The starting design was a 114-residue nanobody lying across the strands and a helix of its target, a GIY-YIG domain-containing protein.

Target: MPDKHNLTNSNVNQKVKEQIGVYKLYNSHGGPVRYVGMSDNVKDRLKNHTNDYSYFEVNYCQSERDAYERQGQLFHQHGGKEKLDNKRHPPRPHKRVKCPGCGIHE

Starting design: QVQLVESGGGLVQVGGSLRLSCVVSGSIDGIDLMGWYRQAPGKRREMVADIFLSSSTIYAGSVKGRFTISRDNAKKTSYLQMNNVKPEDTGVYYCRLQGFDEYWGQGTQVTVSS

Predicted complex (target, then binder):
Amino acid sequence: MPDKHNLTNSNVNQKVKEQIGVYKLYNSHGGPVRYVGMSDNVKDRLKNHTNDYSYFEVNYCQSERDAYERQGQLFHQHGGKEKLDNKRHPPRPHKRVKCPGCGIHE
Amino acid sequence: QVQLVESGGGLVQVGGSLRLSCVVSGSIDGIDLMGWYRQAPGKRREMVADIFLSSSTIYAGSVKGRFTISRDNAKKTSYLQMNNVKPEDTGVYYCRLQGFDEYWGQGTQVTVSS
């Protein structure tokens, strides 16, 4: 099977960089995305999820705007708060940034 | 050693179409996504599209609905189908692989003539 990585403190510490990015969290290797997040330090953020999820994918981004726009697309692509464990629509990093997947900030 | 080779760039008229390819040599273990970035003269390199190997896709707002990213895992190739191109799409297009590490291609020039 491809490419989802085991979400453990050891694996994250060894392999994930301290960078701005987005990530996808899963409960099973073949299952659906359960959570979509972003952080200015994805290494630290992923370790906060090790007790709640089993697998992850990560995408390093160029800026907070880039990360939020990617998170927004992934969030809506995977069904939003109705399908994901995200409790609310992802908060924007600042007022000039808009979600590309919906009109929440229009 | 991982190497990325882009192809398919060139001249295209406004409203036209072009298909870019990126062939990967080497192992893709630890790679989460393949993508395309572009850089116009005097501007920063910007994301155009990414595709996770799990099949999720991400697009820049300026290309959504006009460009489509896809991949062929057997050929270790990603594709960027560019439709209805605009002058703003002119630039050097770079293939990117990213997971725990990051790899870039040499770039291929796309020029949209009006």

The binder's CDR2 covered the target helix bearing R70 and L74, with binder D50 forming a salt bridge to that arginine. Binder F52 spanned helix and strands. In CDR1, binder D32 met target H5 and E57, while in CDR3, binder Q98 hydrogen-bonded to target N59 and binder F100 rested against target H5, K15, V16 and F56.

All structures and outcomes here came from computation, not experiment. Each step was compared with the baseline, the best design up to that point. Residues belong to the binder unless marked as the target's.

## Step 1: Q98S

The Q98S variant was predicted to bind about as well as the baseline and was not kept. Glutamine had hydrogen-bonded to target N59 and the backbone of target Y60, which the shorter serine hardly reached. A new hydrogen bond from R96 to target N59 may have compensated.

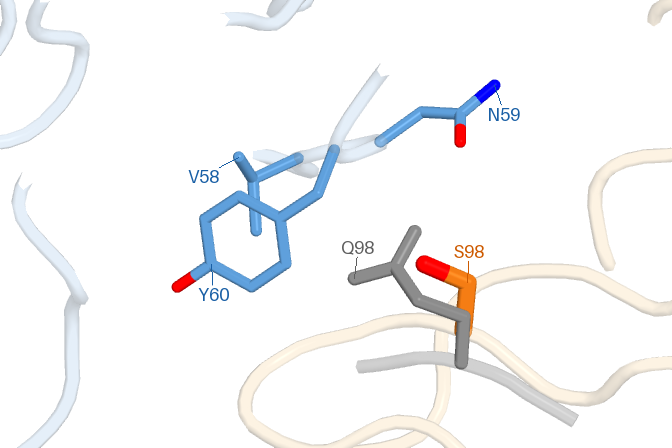
Q98S, with the old side chain gray, the new one orange, and target V58, N59 and Y60 blue. Dashes in these pictures mark polar contacts in a single prediction; only those that persist from model to model count as bonds in the text.

## Step 2: S56Y and R96M

With S56Y and R96M, predicted binding was greatly diminished. S56 had hydrogen-bonded to target K24 and H78, and R96 had sat near the like-charged target R70. The variant could not be placed reliably, so contacts could not explain the loss.

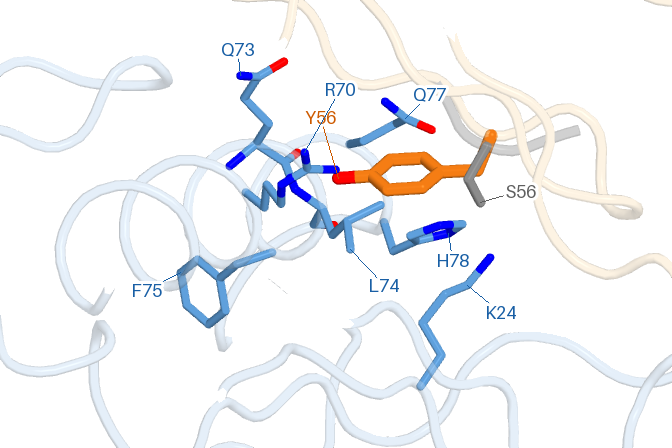
S56Y, overlaid on the earlier pose, near target K24, L74, Q77 and H78.

## Step 3: S56G and T57I

Modelling S56G with T57I suggested better binding, and the pair entered the baseline. Glycine gave up the serine's hydrogen bonds to target K24 and H78, while the S55 backbone gained one to that lysine, perhaps because glycine let the loop adjust. Position 57 kept its backbone bond to target Q77. This step alone could not apportion the credit.

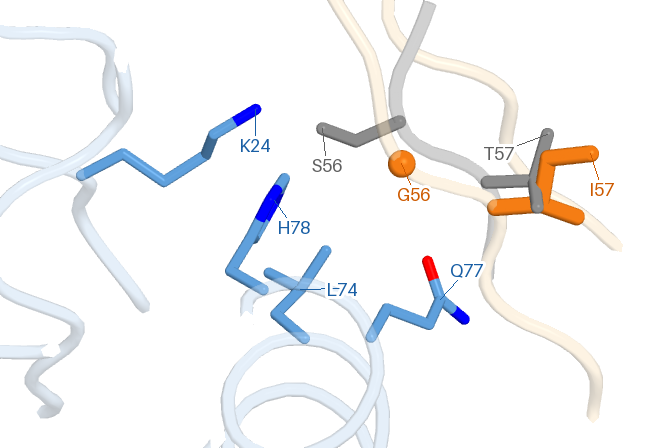
S56G and T57I beside target K24, L74, Q77 and H78.

## Step 4: F52L and I57V

The variant with F52L and I57V was expected to bind less tightly than the baseline. Phenylalanine had lain against target K24, E57 and L74, whereas leucine reached only the last. V57 retained the backbone bond to target Q77, making lost packing at 52 a plausible but unisolated cause.

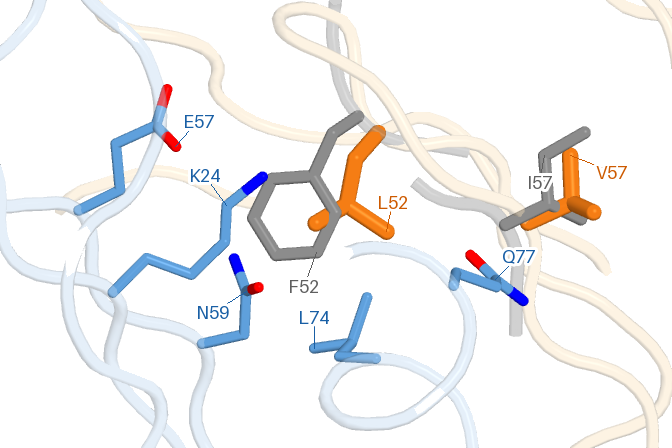
F52L and I57V with target K24, E57, L74 and Q77.

## Step 5: G56S

Restoring serine through G56S diminished predicted binding. Its hydrogen bonds to target K24 and H78 returned, but the S55 backbone lost its bond to that lysine. Because I57 remained, this isolated a benefit of glycine. The loop's arrangement apparently mattered more than the serine's own bonds.

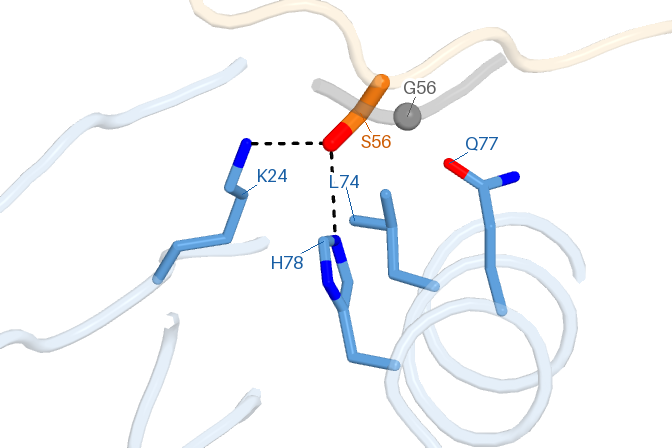
G56S near target K24, L74, Q77 and H78.

## Step 6: L33I and Q98F

Modelling L33I with Q98F suggested far poorer binding. Both original residues had touched target N59, and phenylalanine could not supply glutamine's side-chain hydrogen bonds. Since serine had been tolerated at 98, added bulk or the branching at 33 may have mattered more, but no dependable structure emerged to tell.

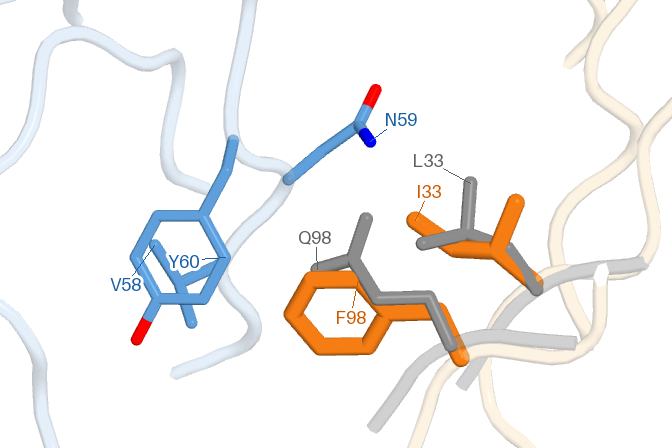
L33I and Q98F, overlaid on the earlier pose, with target V58, N59 and Y60.

## Step 7: D32L and Q98F

The variant with D32L and Q98F was predicted to bind far less tightly. D32 had hydrogen-bonded to target H5, and Q98 to target N59 and the backbone of target V58. Both substitutions removed polar groups, but the binder's placement became uncertain and neither could be blamed alone.

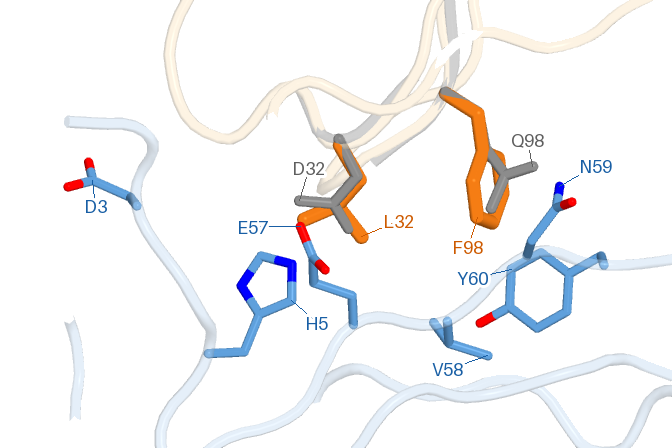
D32L and Q98F, overlaid on the earlier pose, with target H5, E57, V58 and N59.

## Step 8: F52V

With F52V, computed binding fell sharply. Valine only grazed target K24 and L74 and lost contact with target E57. This single substitution suggested that hydrophobicity was insufficient here without the reach of a broad ring.

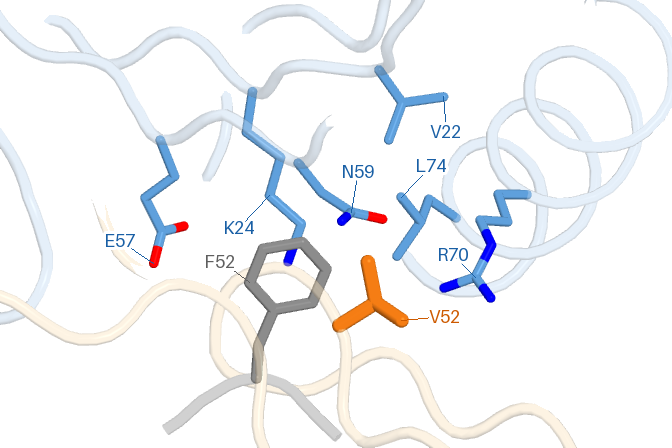
F52V among target V22, K24, E57, N59, R70 and L74.

## Step 9: Y59L and F100W

Modelling Y59L with F100W pointed to much poorer binding. Y59 had bonded to target Q73 through its backbone, and F100 had nestled against target H5, K15 and F56. Tryptophan may have been too large, although no reliable placement supported that inference.

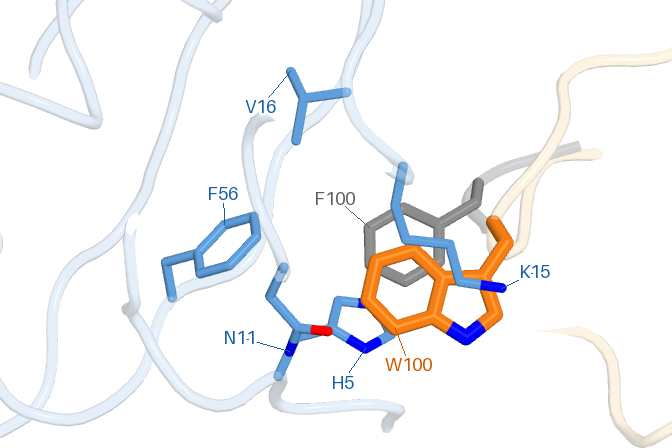
F100W with target H5, K15, V16 and F56.

## Step 10: F52W and S55T

The variant with F52W and S55T was expected to bind about as well as the baseline and was not kept. Tryptophan preserved the phenylalanine's contacts and added target V58 and N59. Threonine kept the backbone bond to target K24 and added a hydrogen bond to target H78. A larger ring thus seemed acceptable in this pairing, though extra contacts brought no clear gain.

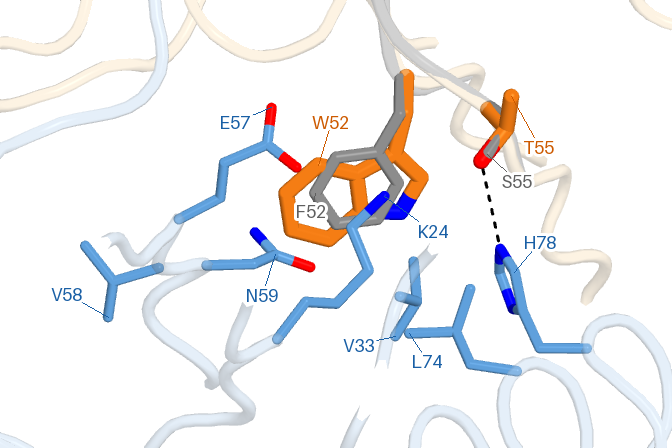
F52W and S55T with target K24, E57, V58, N59, L74 and H78.

## Step 11: D32H

D32H greatly diminished predicted binding. Aspartate had hydrogen-bonded to target H5 while lying near the negative target E57. Removing that like charge might have looked helpful, yet the variant had no trustworthy pose. Aspartate's size or bonding probably outweighed any repulsion.

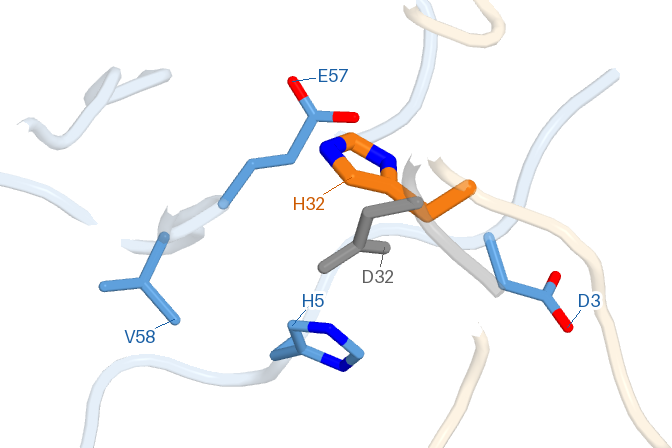
D32H, overlaid on the earlier pose, near target D3, H5, E57 and V58.

## Step 12: D32L and G56Y

Modelling D32L with G56Y suggested far weaker binding. Leucine could not reproduce the aspartate's bond to target H5, and tyrosine added bulk where glycine had skimmed target L74, Q77 and H78. Either could have hurt, and the new contacts remained unresolved.

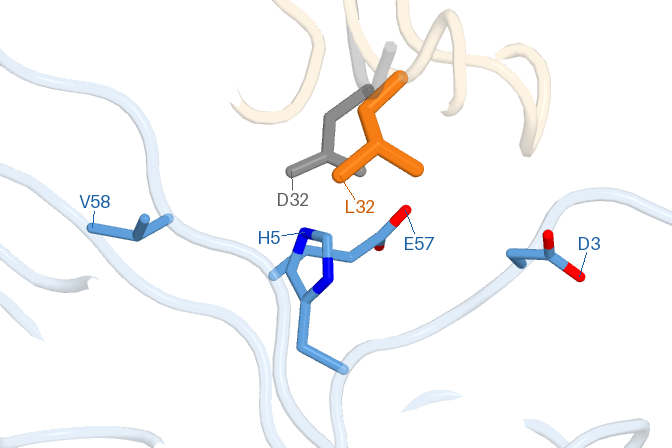
D32L, overlaid on the earlier pose, near target D3, H5, E57 and V58.

## Step 13: F52H

The F52H variant was predicted to bind far less tightly. Histidine still touched target L74 and made hydrogen bonds to target K24 and N59, but lost the packing against target K24 and E57. Polar bonds apparently could not replace a larger, nonpolar ring face.

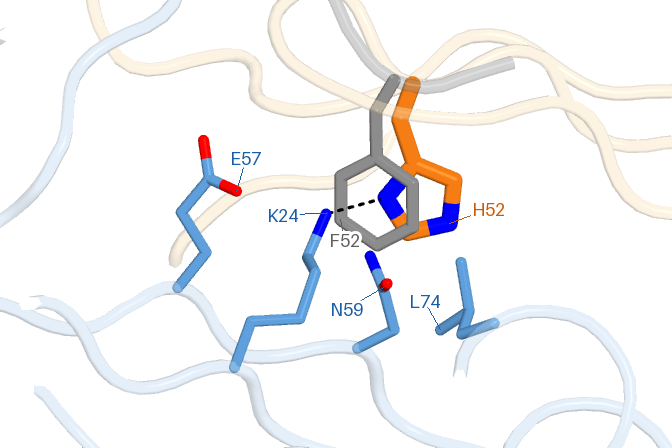
F52H among target K24, E57, N59 and L74.

## Step 14: I58F

With I58F, predicted binding was greatly enhanced, and the substitution joined the baseline. Isoleucine had rested on target R70 and L74, and phenylalanine also covered target Q73. Its flat ring probably suited the nonpolar stretches of these neighbouring helix side chains.

Elsewhere, S55 gained a hydrogen bond to target H78, and D101 a salt bridge to target K17. Hydrogen bonds from Y37 to target R70 and from the Y59 backbone to target Q73 disappeared, so the benefit may have involved a wider resettling of the interface.

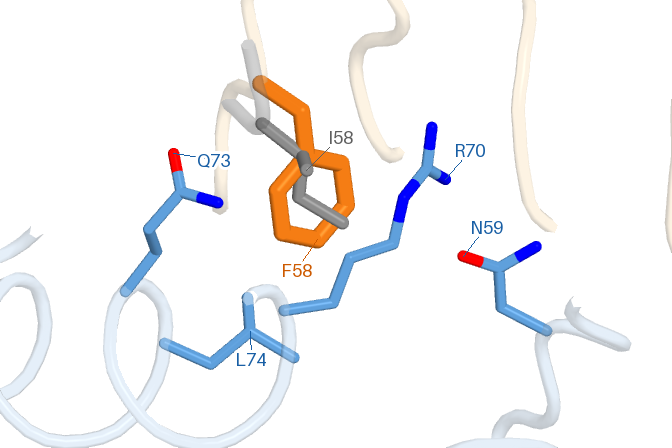
I58F with target N59, R70, Q73 and L74.

## Step 15: D32N

Modelling D32N suggested much poorer binding. Asparagine kept the bond to the backbone of target V58 but lost contact with target H5 and E57, and F52 slipped off target K24 and E57. Since asparagine nearly matches aspartate in size, the carboxylate itself appeared important.

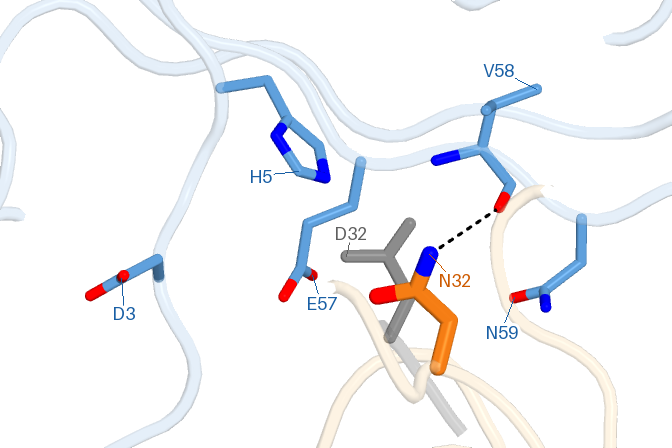
D32N near target H5, E57, V58 and N59.

## Step 16: D32Y and F100T

The variant with D32Y and F100T was expected to bind far less tightly. It lacked both the carboxylate that had met target H5 and the ring that had lain against target H5, K15, V16, F56 and V58. Its pose was uncertain, and the two effects could not be separated.

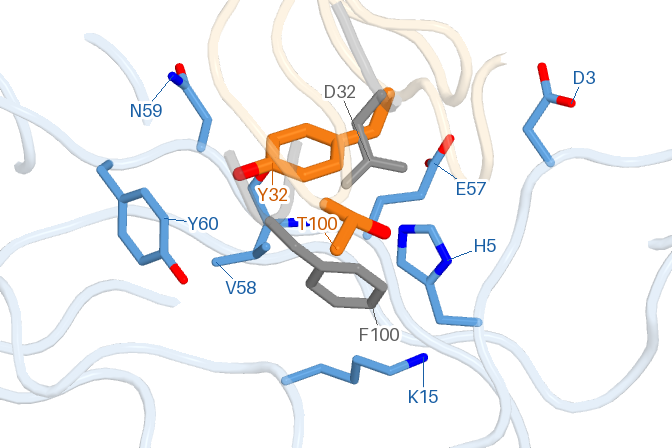
D32Y and F100T, overlaid on the earlier pose, with target H5, K15, E57 and V58.

## Step 17: L53N and S55V

With L53N and S55V, computed binding dropped steeply. L53 had made no lasting target contact, while S55 had hydrogen-bonded to target H78 and, through its backbone, to target K24. Valine lacked the hydroxyl that threonine had preserved earlier, a possible cause that the unreliable model could not confirm.

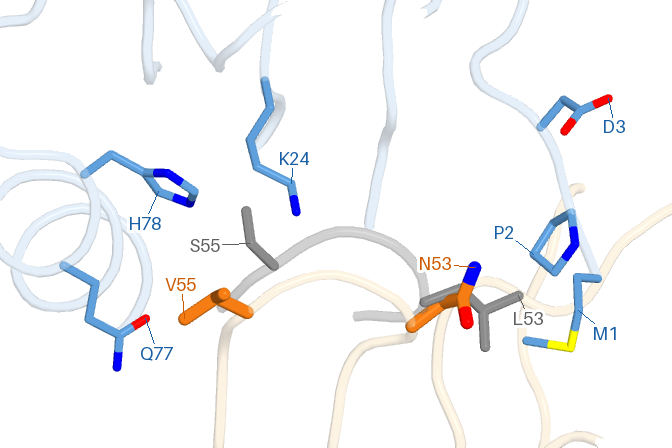
L53N and S55V with target D3, K24, Q77 and H78.

## Step 18: D32W

Modelling D32W indicated far poorer binding. A bulky indole replaced the small carboxylate that had bonded to target H5 and the backbone of target V58. No convincing placement emerged, but the result agreed with a need for aspartate here.

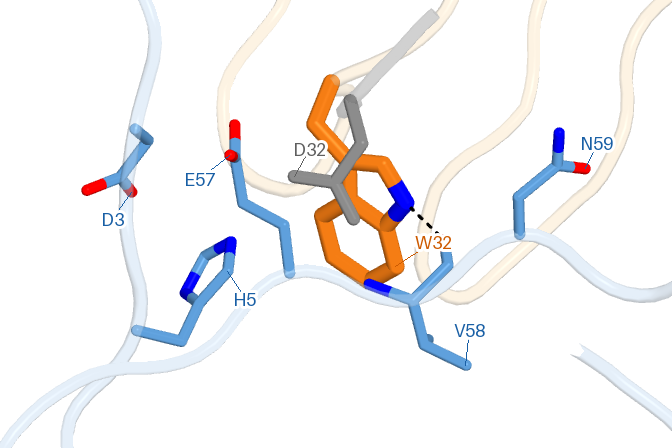
D32W, overlaid on the earlier pose, near target H5, E57 and V58.

## What the target wanted

The best design came from step 14, carried S56G, T57I and I58F, and was predicted to bind far better than the start, with a confidently modelled interface.

Final design: QVQLVESGGGLVQVGGSLRLSCVVSGSIDGIDLMGWYRQAPGKRREMVADIFLSSGIFYAGSVKGRFTISRDNAKKTSYLQMNNVKPEDTGVYYCRLQGFDEYWGQGTQVTVSS

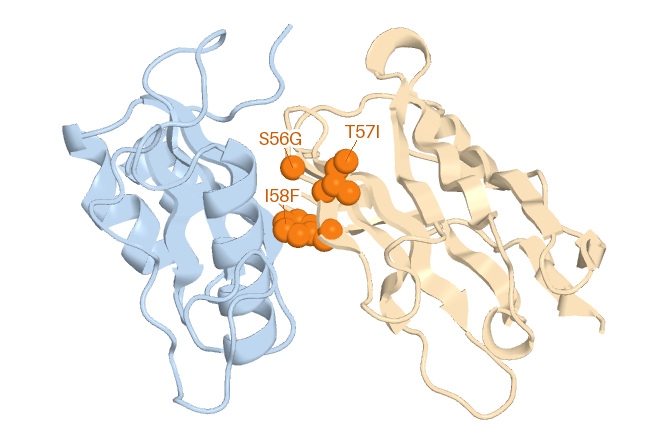
The whole final complex, with the target pale blue, the binder pale orange, and side chains differing from the start as orange spheres.

The predictions favored aromatic faces in CDR2: phenylalanine at 58 against target R70, Q73 and L74, and a large ring at 52 against target K24, E57 and L74. They preferred glycine to serine at 56, and aspartate at 32, beside target H5, to every replacement tried.

The modelled interface also rested on the salt bridges from D50 to target R70 and D101 to target K17, hydrogen bonds from S54 and S55, and the packing of F100, although none was tested alone. Position 57 made contact through its backbone, and 98 accepted either polar glutamine or serine.

The predictions argued against smaller or more polar residues at 52 and against removing the carboxylate at 32, despite its like-charged neighbour. More tentatively, because they came only in paired substitutions, bulky rings at 56 or 98, valine at 55 and replacements of F100 were also disfavored.